# An antibody Fv against transmembrane protein 256

Our target is transmembrane protein 256, from jawed vertebrates. The site is a polar loop, the helix that follows it, and a second patch where another helix runs into a turn.

The target sequence: MAWLRVGALSGSVAVAAAAYGAHGFRRSDRDDYQKEIFETANRYHILHSLVLLSVPRCRRPGVAGALLSAGMTLFCGPFYYFAVTGDPSLNRAAPVGGTLLILGWAAMAL

The starting antibody Fv: VH: QVQLVQSGAEVKKPGSSVKVSCKASGGSIYYYYTSWVRQAPGQGLEWMGSIIAVPGTANYAQKFQGRVTITADESTSTAYMELSSLRSEDTAVYYCARRQNARFDHWGQGTLVTVSS VL: DIQMTQSPSSVSASVGDRVTITCRASQGEDIKINWYQQKPGKAPKLLIYASDKLESGVPSRFSGSGSGTDFTLTISSLQPEDFATYYCQQSSTRTTFGQGTKVEIK

Predicted structure:
Amino acid sequence: MAWLRVGALSGSVAVAAAAYGAHGFRRSDRDDYQKEIFETANRYHILHSLVLLSVPRCRRPGVAGALLSAGMTLFCGPFYYFAVTGDPSLNRAAPVGGTLLILGWAAMAL
Amino acid sequence: QVQLVQSGAEVKKPGSSVKVSCKASGGSIYYYYTSWVRQAPGQGLEWMGSIIAVPGTANYAQKFQGRVTITADESTSTAYMELSSLRSEDTAVYYCARRQNARFDHWGQGTLVTVSS
Amino acid sequence: DIQMTQSPSSVSASVGDRVTITCRASQGEDIKINWYQQKPGKAPKLLIYASDKLESGVPSRFSGSGSGTDFTLTISSLQPEDFATYYCQQSSTRTTFGQGTKVEIK
């Protein structure tokens, strides 16, 4: 039940971010790659928010939920930050985030 | 702070090639466009092309398509510009510049390439 | 592609004068431009980005304005150190520069 609430809230934020990306972020004072990576971060954010809705149904929802949430934060957060500010300094966390997402998906199966 | 340090001046014969390097000191070229801009003596700035080291995409100005190759070496934080089939009108100062947020915020010191018989 | 035309080609002005440089894009809508200052023997230096935003560390006497295809760089009170050539740049990934405007101090 708690992971359903986390997933729903995260999904709501992800949709709001998508609206920002479509309207505010298209300005020419950002590079094409910054716009591209915003869309990638937003896509992963939406998709893994949806996965969190299903976490309560798996054998170990605490493990899967924690891995997916931490993974989503470390993957999407730095990319959002880079897309908005142009500062890639946090992008080193993205491989760690991606690994946690892989493990979180696997945890849902076990 | 990031500094862009370019390789030294070169004198080349017509028909040859030149390869100019641009090293990002105190920083990385990951997730930034590194661009090449040249300036012939007494002339204005002319954009030649760019590369973004991740994901590795290069773009070229149409004028230089087929003669210029821009590459990046992530391990050394160095970008390269190679211009082939050199002519006397290619005599210029070649700048590298880092592009961030749709603007060139850091420039190299420039590399003079002289093409003469 | 988008060509940038600057006007005038050169300006002679006195210290304290207001100097205005214009830049016109050949096409496009909702484009943004940058302004650069270049002194002899040196790399260009960014002054204005996104058409009207002042780069950090640039004196407030520099300002940018304009929209659509017409843009302006203004130096409100020319100083001796402002002798230079100024370039506009349309800021897309496939970028282009204006031909430059040389500002000379009388």

Residues are numbered sequentially along each chain, without an antibody numbering scheme. Every structure and effect we discuss comes from computation, and none from experiment.

At the start, heavy-chain CDR-H3 engages target Asp31, Gln34, Thr85 and Gly86. CDR-H1 and CDR-H2 gather around target Tyr33, with CDR-H1 also reaching Phe82, Pro88 and Asn91. The light chain touches target Asp29 and Asp32. Each variant is compared with the parent sequence, meaning the best design so far.

## Heavy-chain I52S/N101L

We begin with I52S/N101L, which is predicted to weaken binding greatly. In the parent, heavy-chain Ile52 rests against target Tyr33, while heavy-chain Asn101 hydrogen-bonds to target Asp31, Gln34 and the Thr85 backbone. Serine offers less nonpolar surface, and leucine has no amide for hydrogen bonding. Either loss could matter, but the model cannot place this variant reliably.

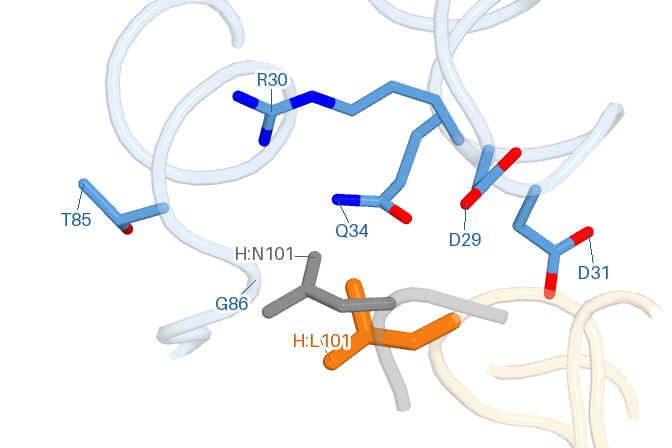
Heavy-chain N101L near target Asp31, Gln34 and Thr85, with the old side chain gray, the new one orange and target residues blue. Throughout, dashed lines are the polar contacts of just the one model drawn; a bond that most other predictions lack is treated as absent in the text.

## Heavy-chain Y32W

Y32W comes out behind in the prediction. Heavy-chain Tyr32 lies against target Pro88, a common pairing of rings, whereas tryptophan finds no stable contact. Neighbouring heavy-chain Tyr31 also loses target Tyr33, so the larger ring may disturb the loop.

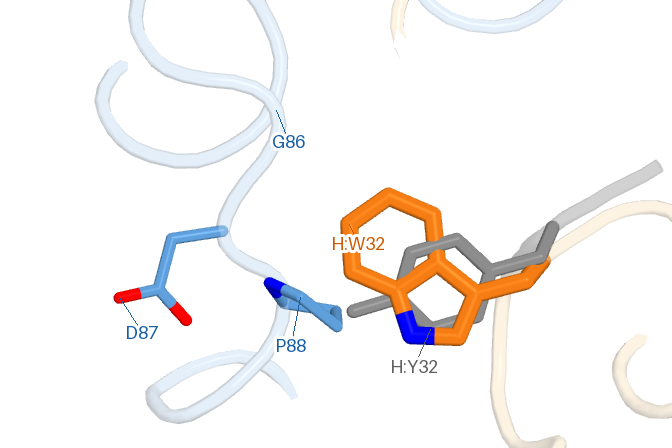
Heavy-chain Y32W beside target Gly86, Asp87 and Pro88.

## Heavy-chain Y31L

With Y31L, the antibody is less likely to bind, by the model. Heavy-chain Tyr31 spans target Tyr33, Phe82, Pro88 and Asn91, while leucine only grazes Pro88. Contacts with target Asp31 and Asp32 also go, and a new salt bridge from heavy-chain Glu74 to target Arg92 does not compensate. The broad aromatic ring seems to matter here.

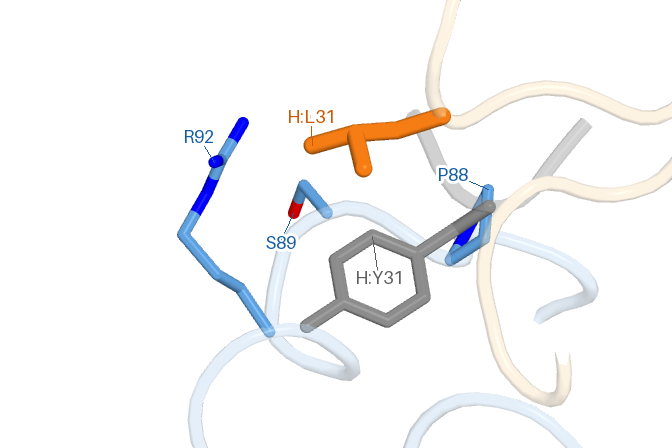
Heavy-chain Y31L near target Pro88, Ser89 and Arg92, with the old binder laid onto the new pose.

## Heavy-chain R103Q

R103Q is predicted to weaken binding. Heavy-chain Arg103 only brushes target Asp29, and glutamine makes no lasting contact. So small a change in contacts explains little, though a positive charge may help near this acidic loop.

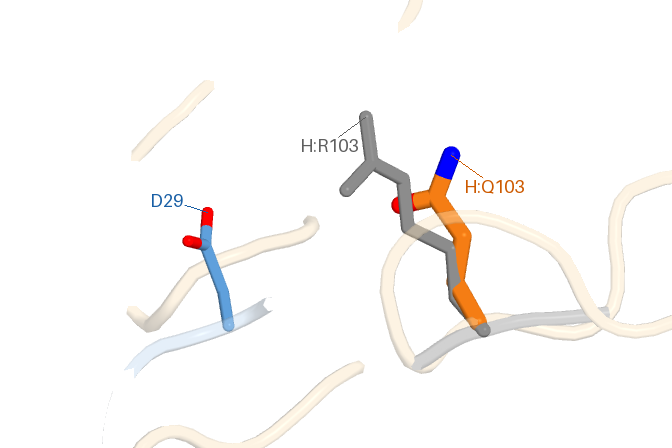
Heavy-chain R103Q beside target Asp29.

## Heavy-chain A102W

A102W falls far behind in the prediction. Heavy-chain Ala102 sits close enough to hydrogen-bond to target Asp31 through its backbone. With tryptophan, no trustworthy binding arrangement emerges, plausibly because there is no room for so large a ring.

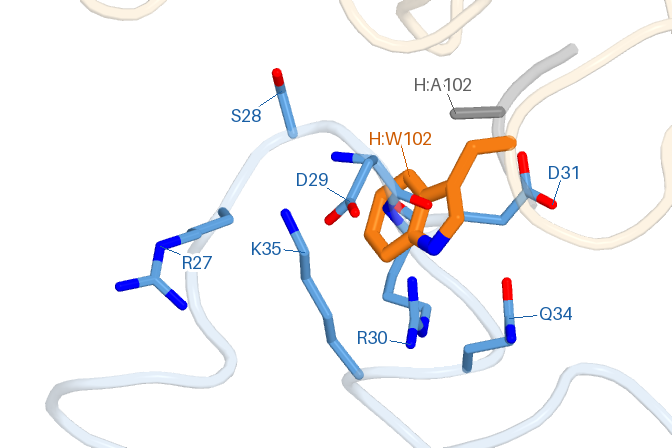
Heavy-chain A102W laid onto the earlier design's pose, near target Asp29, Arg30 and Asp31.

## Heavy-chain A102G

A102G leaves predicted binding about the same. Glycine only skims target Asp29 and Asp31, and the backbone hydrogen bonds from heavy-chain positions 101 and 102 to Asp31 disappear. Meanwhile, light-chain Asp30 and Lys32 meet target Arg27. The gains and losses appear to cancel, and we keep alanine.

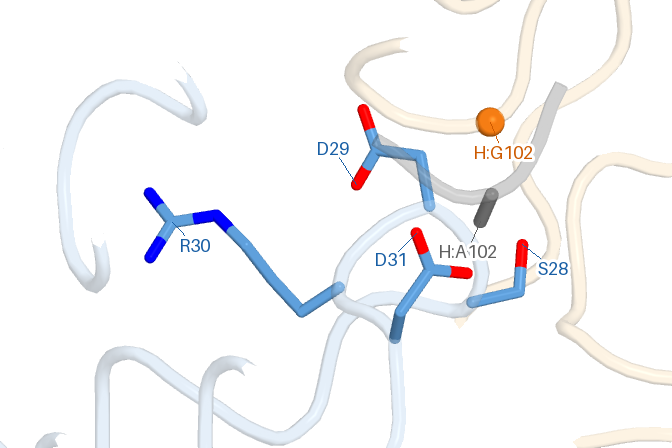
Heavy-chain A102G beside target Ser28, Asp29, Arg30 and Asp31.

## Heavy-chain Y30F

For Y30F, the prediction is essentially level. Heavy-chain Tyr30 has only a glancing contact with target Pro88, and phenylalanine has none that persists. The hydroxyl seems to contribute little at this edge, and the parent stays.

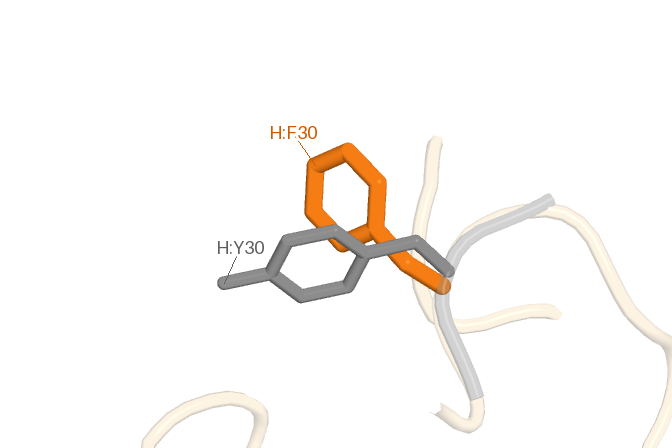
Heavy-chain Y30F, with no target residue close enough to be drawn.

## Heavy-chain R99K/light-chain K32F

Together, R99K/K32F is predicted to strengthen binding. Heavy-chain Lys99 preserves the arginine's packing and salt bridge with target Asp31. Light-chain Lys32 has no steady partner, but phenylalanine lies against target Ser28 and Asp29, and light-chain Ser91 gains a hydrogen bond to Asp29. A flat ring covering the loop is a plausible benefit, although we cannot divide the credit. Both mutations enter the parent sequence.

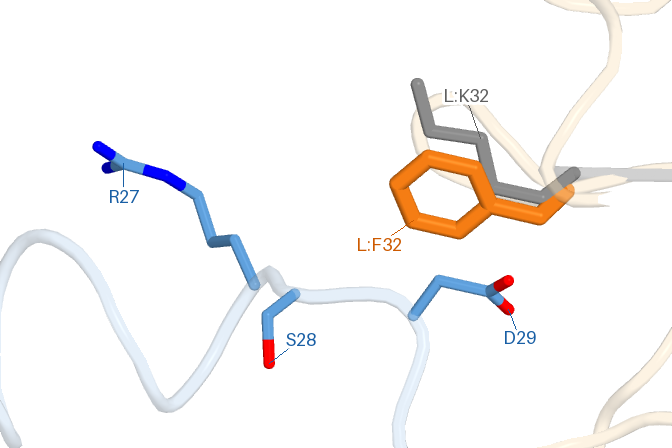
Light-chain K32F beside target Arg27, Ser28 and Asp29.

## Heavy-chain Y32L/I52F

The model finds Y32L/I52F much less likely to bind. Heavy-chain Leu32 keeps just a trace of the contact with target Pro88, while heavy-chain Phe52 still meets target Tyr33. Notice that the unchanged heavy-chain Tyr31 loses target Tyr33 and Phe82. Either mutation might upset how these residues fit together.

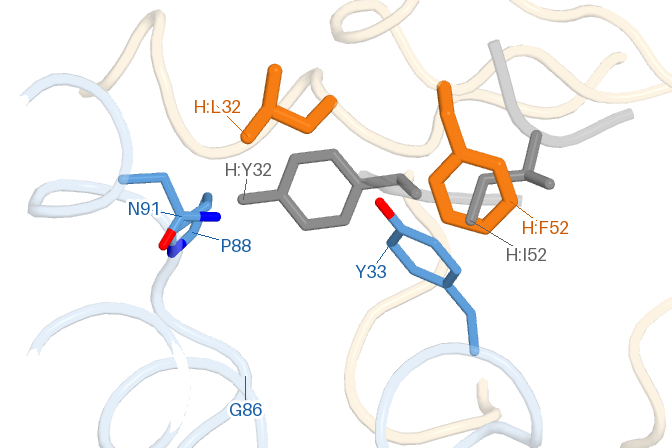
Heavy-chain Y32L/I52F near target Tyr33, Gly86, Pro88 and Asn91.

## Heavy-chain Y32S

Predicted binding weakens with Y32S. Serine gives up the tyrosine's contact with target Pro88, and heavy-chain Lys99 stops packing against target Asp31. Serine is probably too small to cover the proline, just as tryptophan may be too bulky.

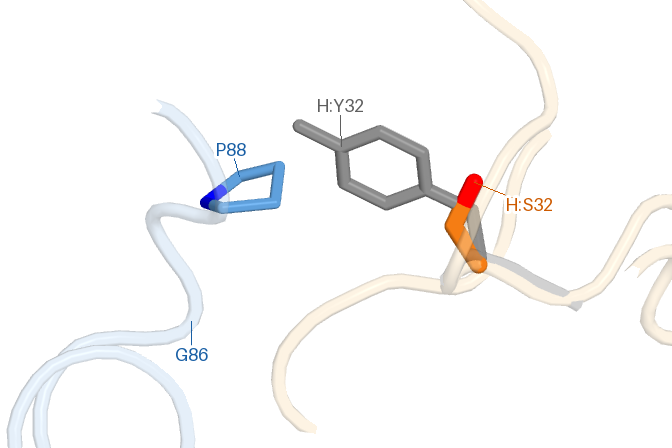
Heavy-chain Y32S near target Gly86 and Pro88.

## Heavy-chain Y31P/Y32L

Y31P/Y32L comes out far behind in the prediction. Heavy-chain Leu32 still reaches target Pro88, but proline keeps none of the contacts of heavy-chain Tyr31. The antibody shifts, and CDR-H3 loses hydrogen bonds to target Asp31 and Gly86 while gaining one to Thr85. The missing ring and proline's constrained backbone are likely suspects, though leucine may contribute.

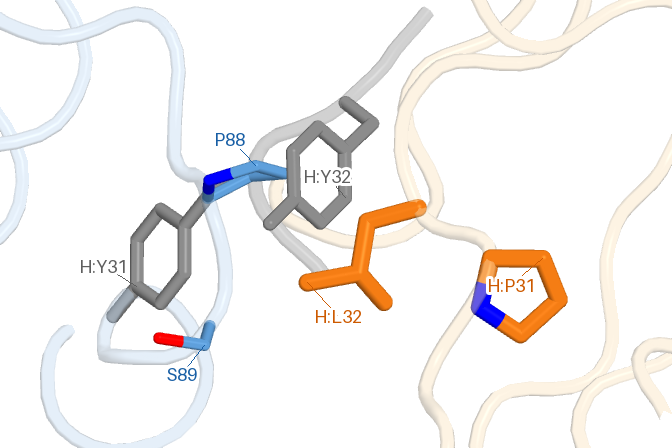
Heavy-chain Y31P/Y32L near target Pro88 and Ser89, with the old binder laid onto the new pose.

## Heavy-chain K99G

K99G is predicted to weaken binding sharply. Glycine removes the side chain that forms the salt bridge to target Asp31, and the model no longer settles on a convincing complex. That charge pair looks like an anchor, although added loop flexibility could also hurt.

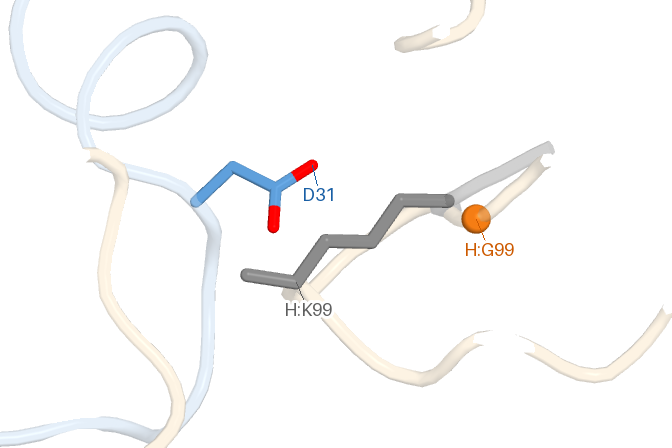
Heavy-chain K99G beside target Asp31.

## Heavy-chain Y31T

By the model, Y31T makes the antibody far less likely to bind. Threonine holds none of the tyrosine's contacts with target Tyr33, Phe82, Pro88 and Asn91. CDR-H3 contacts rearrange, and even a new salt bridge from heavy-chain Arg103 to target Asp29 is not enough. A hydroxyl on a short side chain apparently cannot replace the ring.

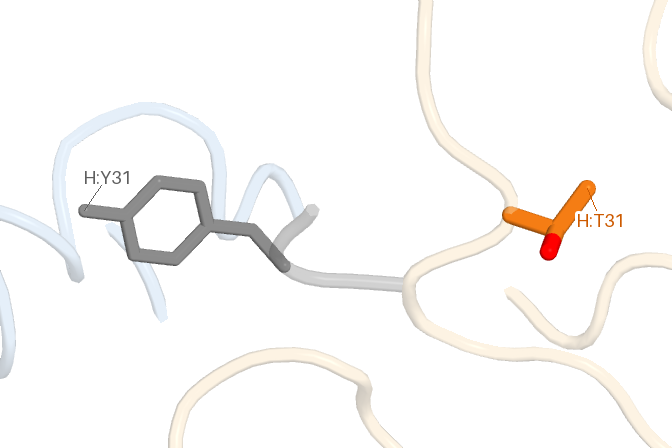
Heavy-chain Y31T with the old binder laid onto the new pose and no target residue close enough to be drawn.

## Heavy-chain A102P/light-chain F32V

The prediction puts A102P/F32V far behind the parent. Heavy-chain Pro102 keeps the alanine's contact with target Asp29 but loses Arg30 and the backbone hydrogen bond to Asp31, consistent with proline lacking an amide hydrogen. Light-chain Val32 still contacts the loop, at target Arg27, Ser28 and Asp29. CDR-H3 also loses its hydrogen bonds to target Thr85 and Gly86. We cannot pin the outcome on either mutation alone.

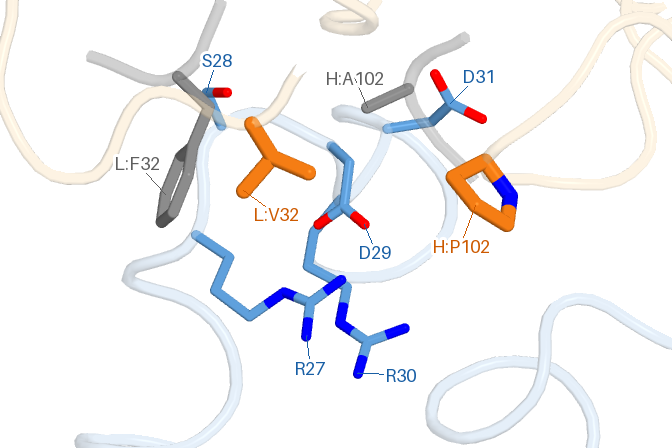
Heavy-chain A102P and light-chain F32V along the target loop from Arg27 to Asp31.

## Heavy-chain A102G

A102G, now in the parent carrying R99K/K32F, is predicted to strengthen binding. Glycine gives up alanine's packing against target Asp29 and Arg30 but this time retains the backbone hydrogen bond to Asp31. Heavy-chain Tyr33 gains a hydrogen bond to the target Tyr33 backbone, light-chain Thr93 gains one to target Asp31, and light-chain Asp30 meets target Arg27. Other light-chain contacts with target Asp29 go, as does the bond from heavy-chain Asn101 to target Asp31.

Removing the methyl group may let the interface settle differently. The same mutation made no difference earlier, so its value depends on its surroundings. We carry it forward.

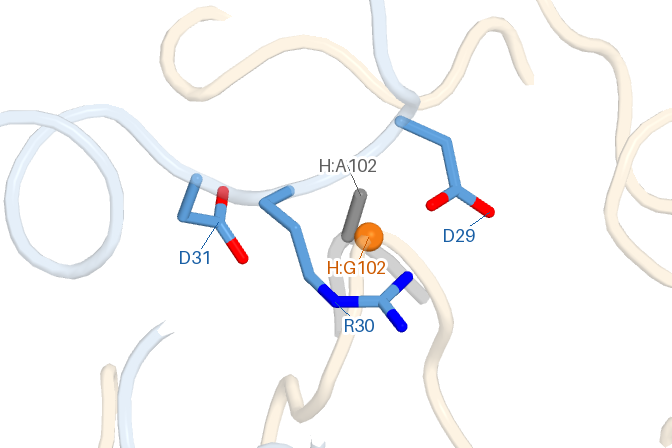
Heavy-chain A102G beside target Asp29, Arg30 and Asp31.

## Heavy-chain I52L

With I52L, binding is predicted to weaken. Leucine touches target Tyr33, as isoleucine does, but heavy-chain Pro55 loses that residue, and the hydrogen bonds just gained by heavy-chain Tyr33 and light-chain Thr93 vanish. The two side chains differ only in branching, which suggests that exact shape matters here.

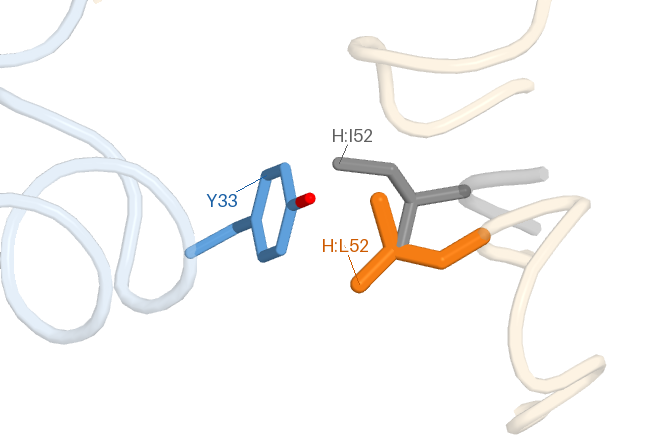
Heavy-chain I52L beside target Tyr33.

## Heavy-chain P55K

P55K comes out ahead in the prediction. Heavy-chain Pro55 contacts only target Tyr33. Lysine keeps that contact and extends to target Glu36, forming a salt bridge, while heavy-chain Val54 joins the packing on target Tyr33. Lysine seems well suited, with a hydrocarbon stem for the ring and a charged tip for the acid. This becomes the parent sequence.

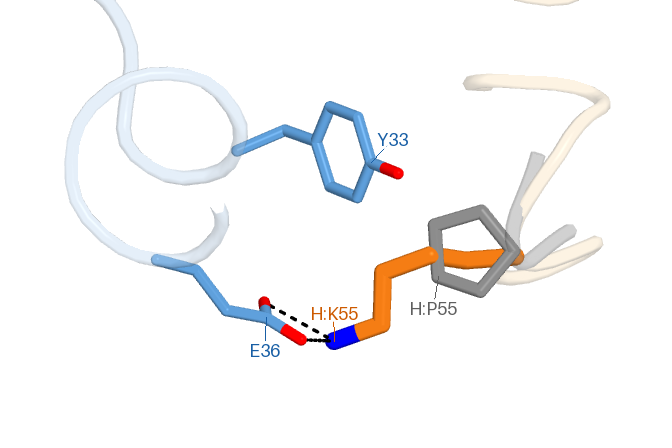
Heavy-chain P55K beside target Tyr33 and Glu36.

## Heavy-chain Y32I

Y32I is about as likely to bind as the parent, by the model. Isoleucine maintains the contact with target Pro88, although some packing on target Glu36 and Gly86 is lost. Suitable nonpolar bulk may be enough here without an aromatic ring. We keep tyrosine.

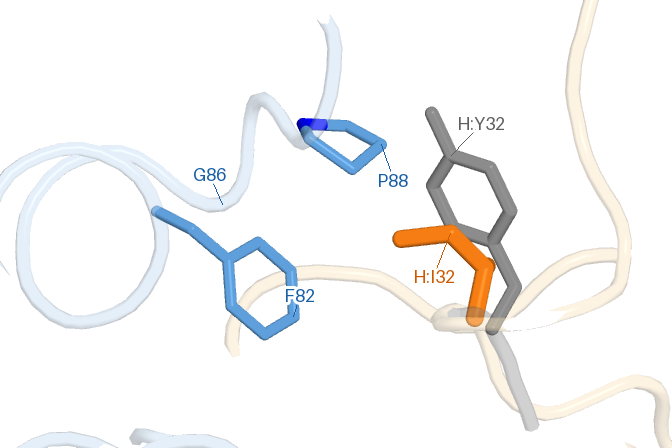
Heavy-chain Y32I near target Phe82, Gly86 and Pro88.

## The resulting design

The best design combines heavy-chain P55K/R99K/A102G with light-chain K32F. It comes out far ahead of the start in the prediction, and its interface is modelled with confidence.

Its sequence: VH: QVQLVQSGAEVKKPGSSVKVSCKASGGSIYYYYTSWVRQAPGQGLEWMGSIIAVKGTANYAQKFQGRVTITADESTSTAYMELSSLRSEDTAVYYCARKQNGRFDHWGQGTLVTVSS VL: DIQMTQSPSSVSASVGDRVTITCRASQGEDIFINWYQQKPGKAPKLLIYASDKLESGVPSRFSGSGSGTDFTLTISSLQPEDFATYYCQQSSTRTTFGQGTKVEIK

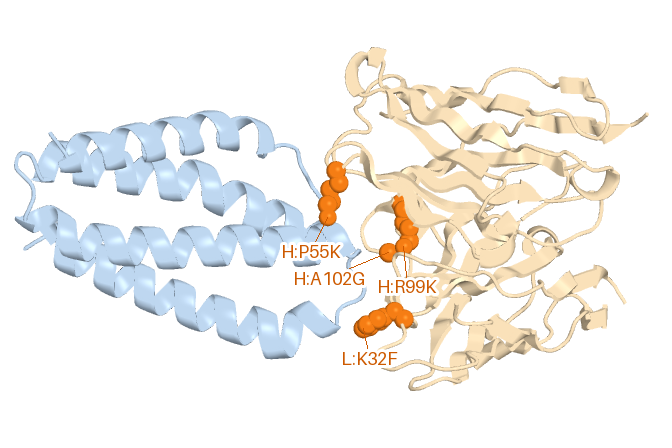
The final complex, with the target pale blue, the binder pale orange and side chains that differ from the start shown as orange spheres.

## What the target wants

The predictions favor two anchors. One is a positive side chain at heavy-chain position 99, paired with target Asp31. The other is heavy-chain Tyr31, spanning target Tyr33, Phe82, Pro88 and Asn91.

Around these, they favor isoleucine at heavy-chain 52 against target Tyr33, lysine at heavy-chain 55 reaching target Glu36, and tyrosine or isoleucine at heavy-chain 32 over target Pro88. In CDR-H3, Gln100 and Asn101 supply modelled hydrogen bonds, and position 102 should be small, with glycine preferred alongside heavy-chain Lys99 and light-chain Phe32. That phenylalanine covers target Ser28 and Asp29, though its benefit is never isolated, and light-chain Thr93 bonds to target Asp31 and Asp32. Heavy-chain Arg103 fares better than glutamine in the starting design, although it ends up near the like charge of target Arg30.

The predictions argue against replacing heavy-chain Tyr31 with a smaller side chain, stripping the charge from heavy-chain 99, crowding heavy-chain 102, or putting tryptophan or serine at heavy-chain 32. Beside target Tyr33, even exchanging isoleucine for leucine carries a predicted cost.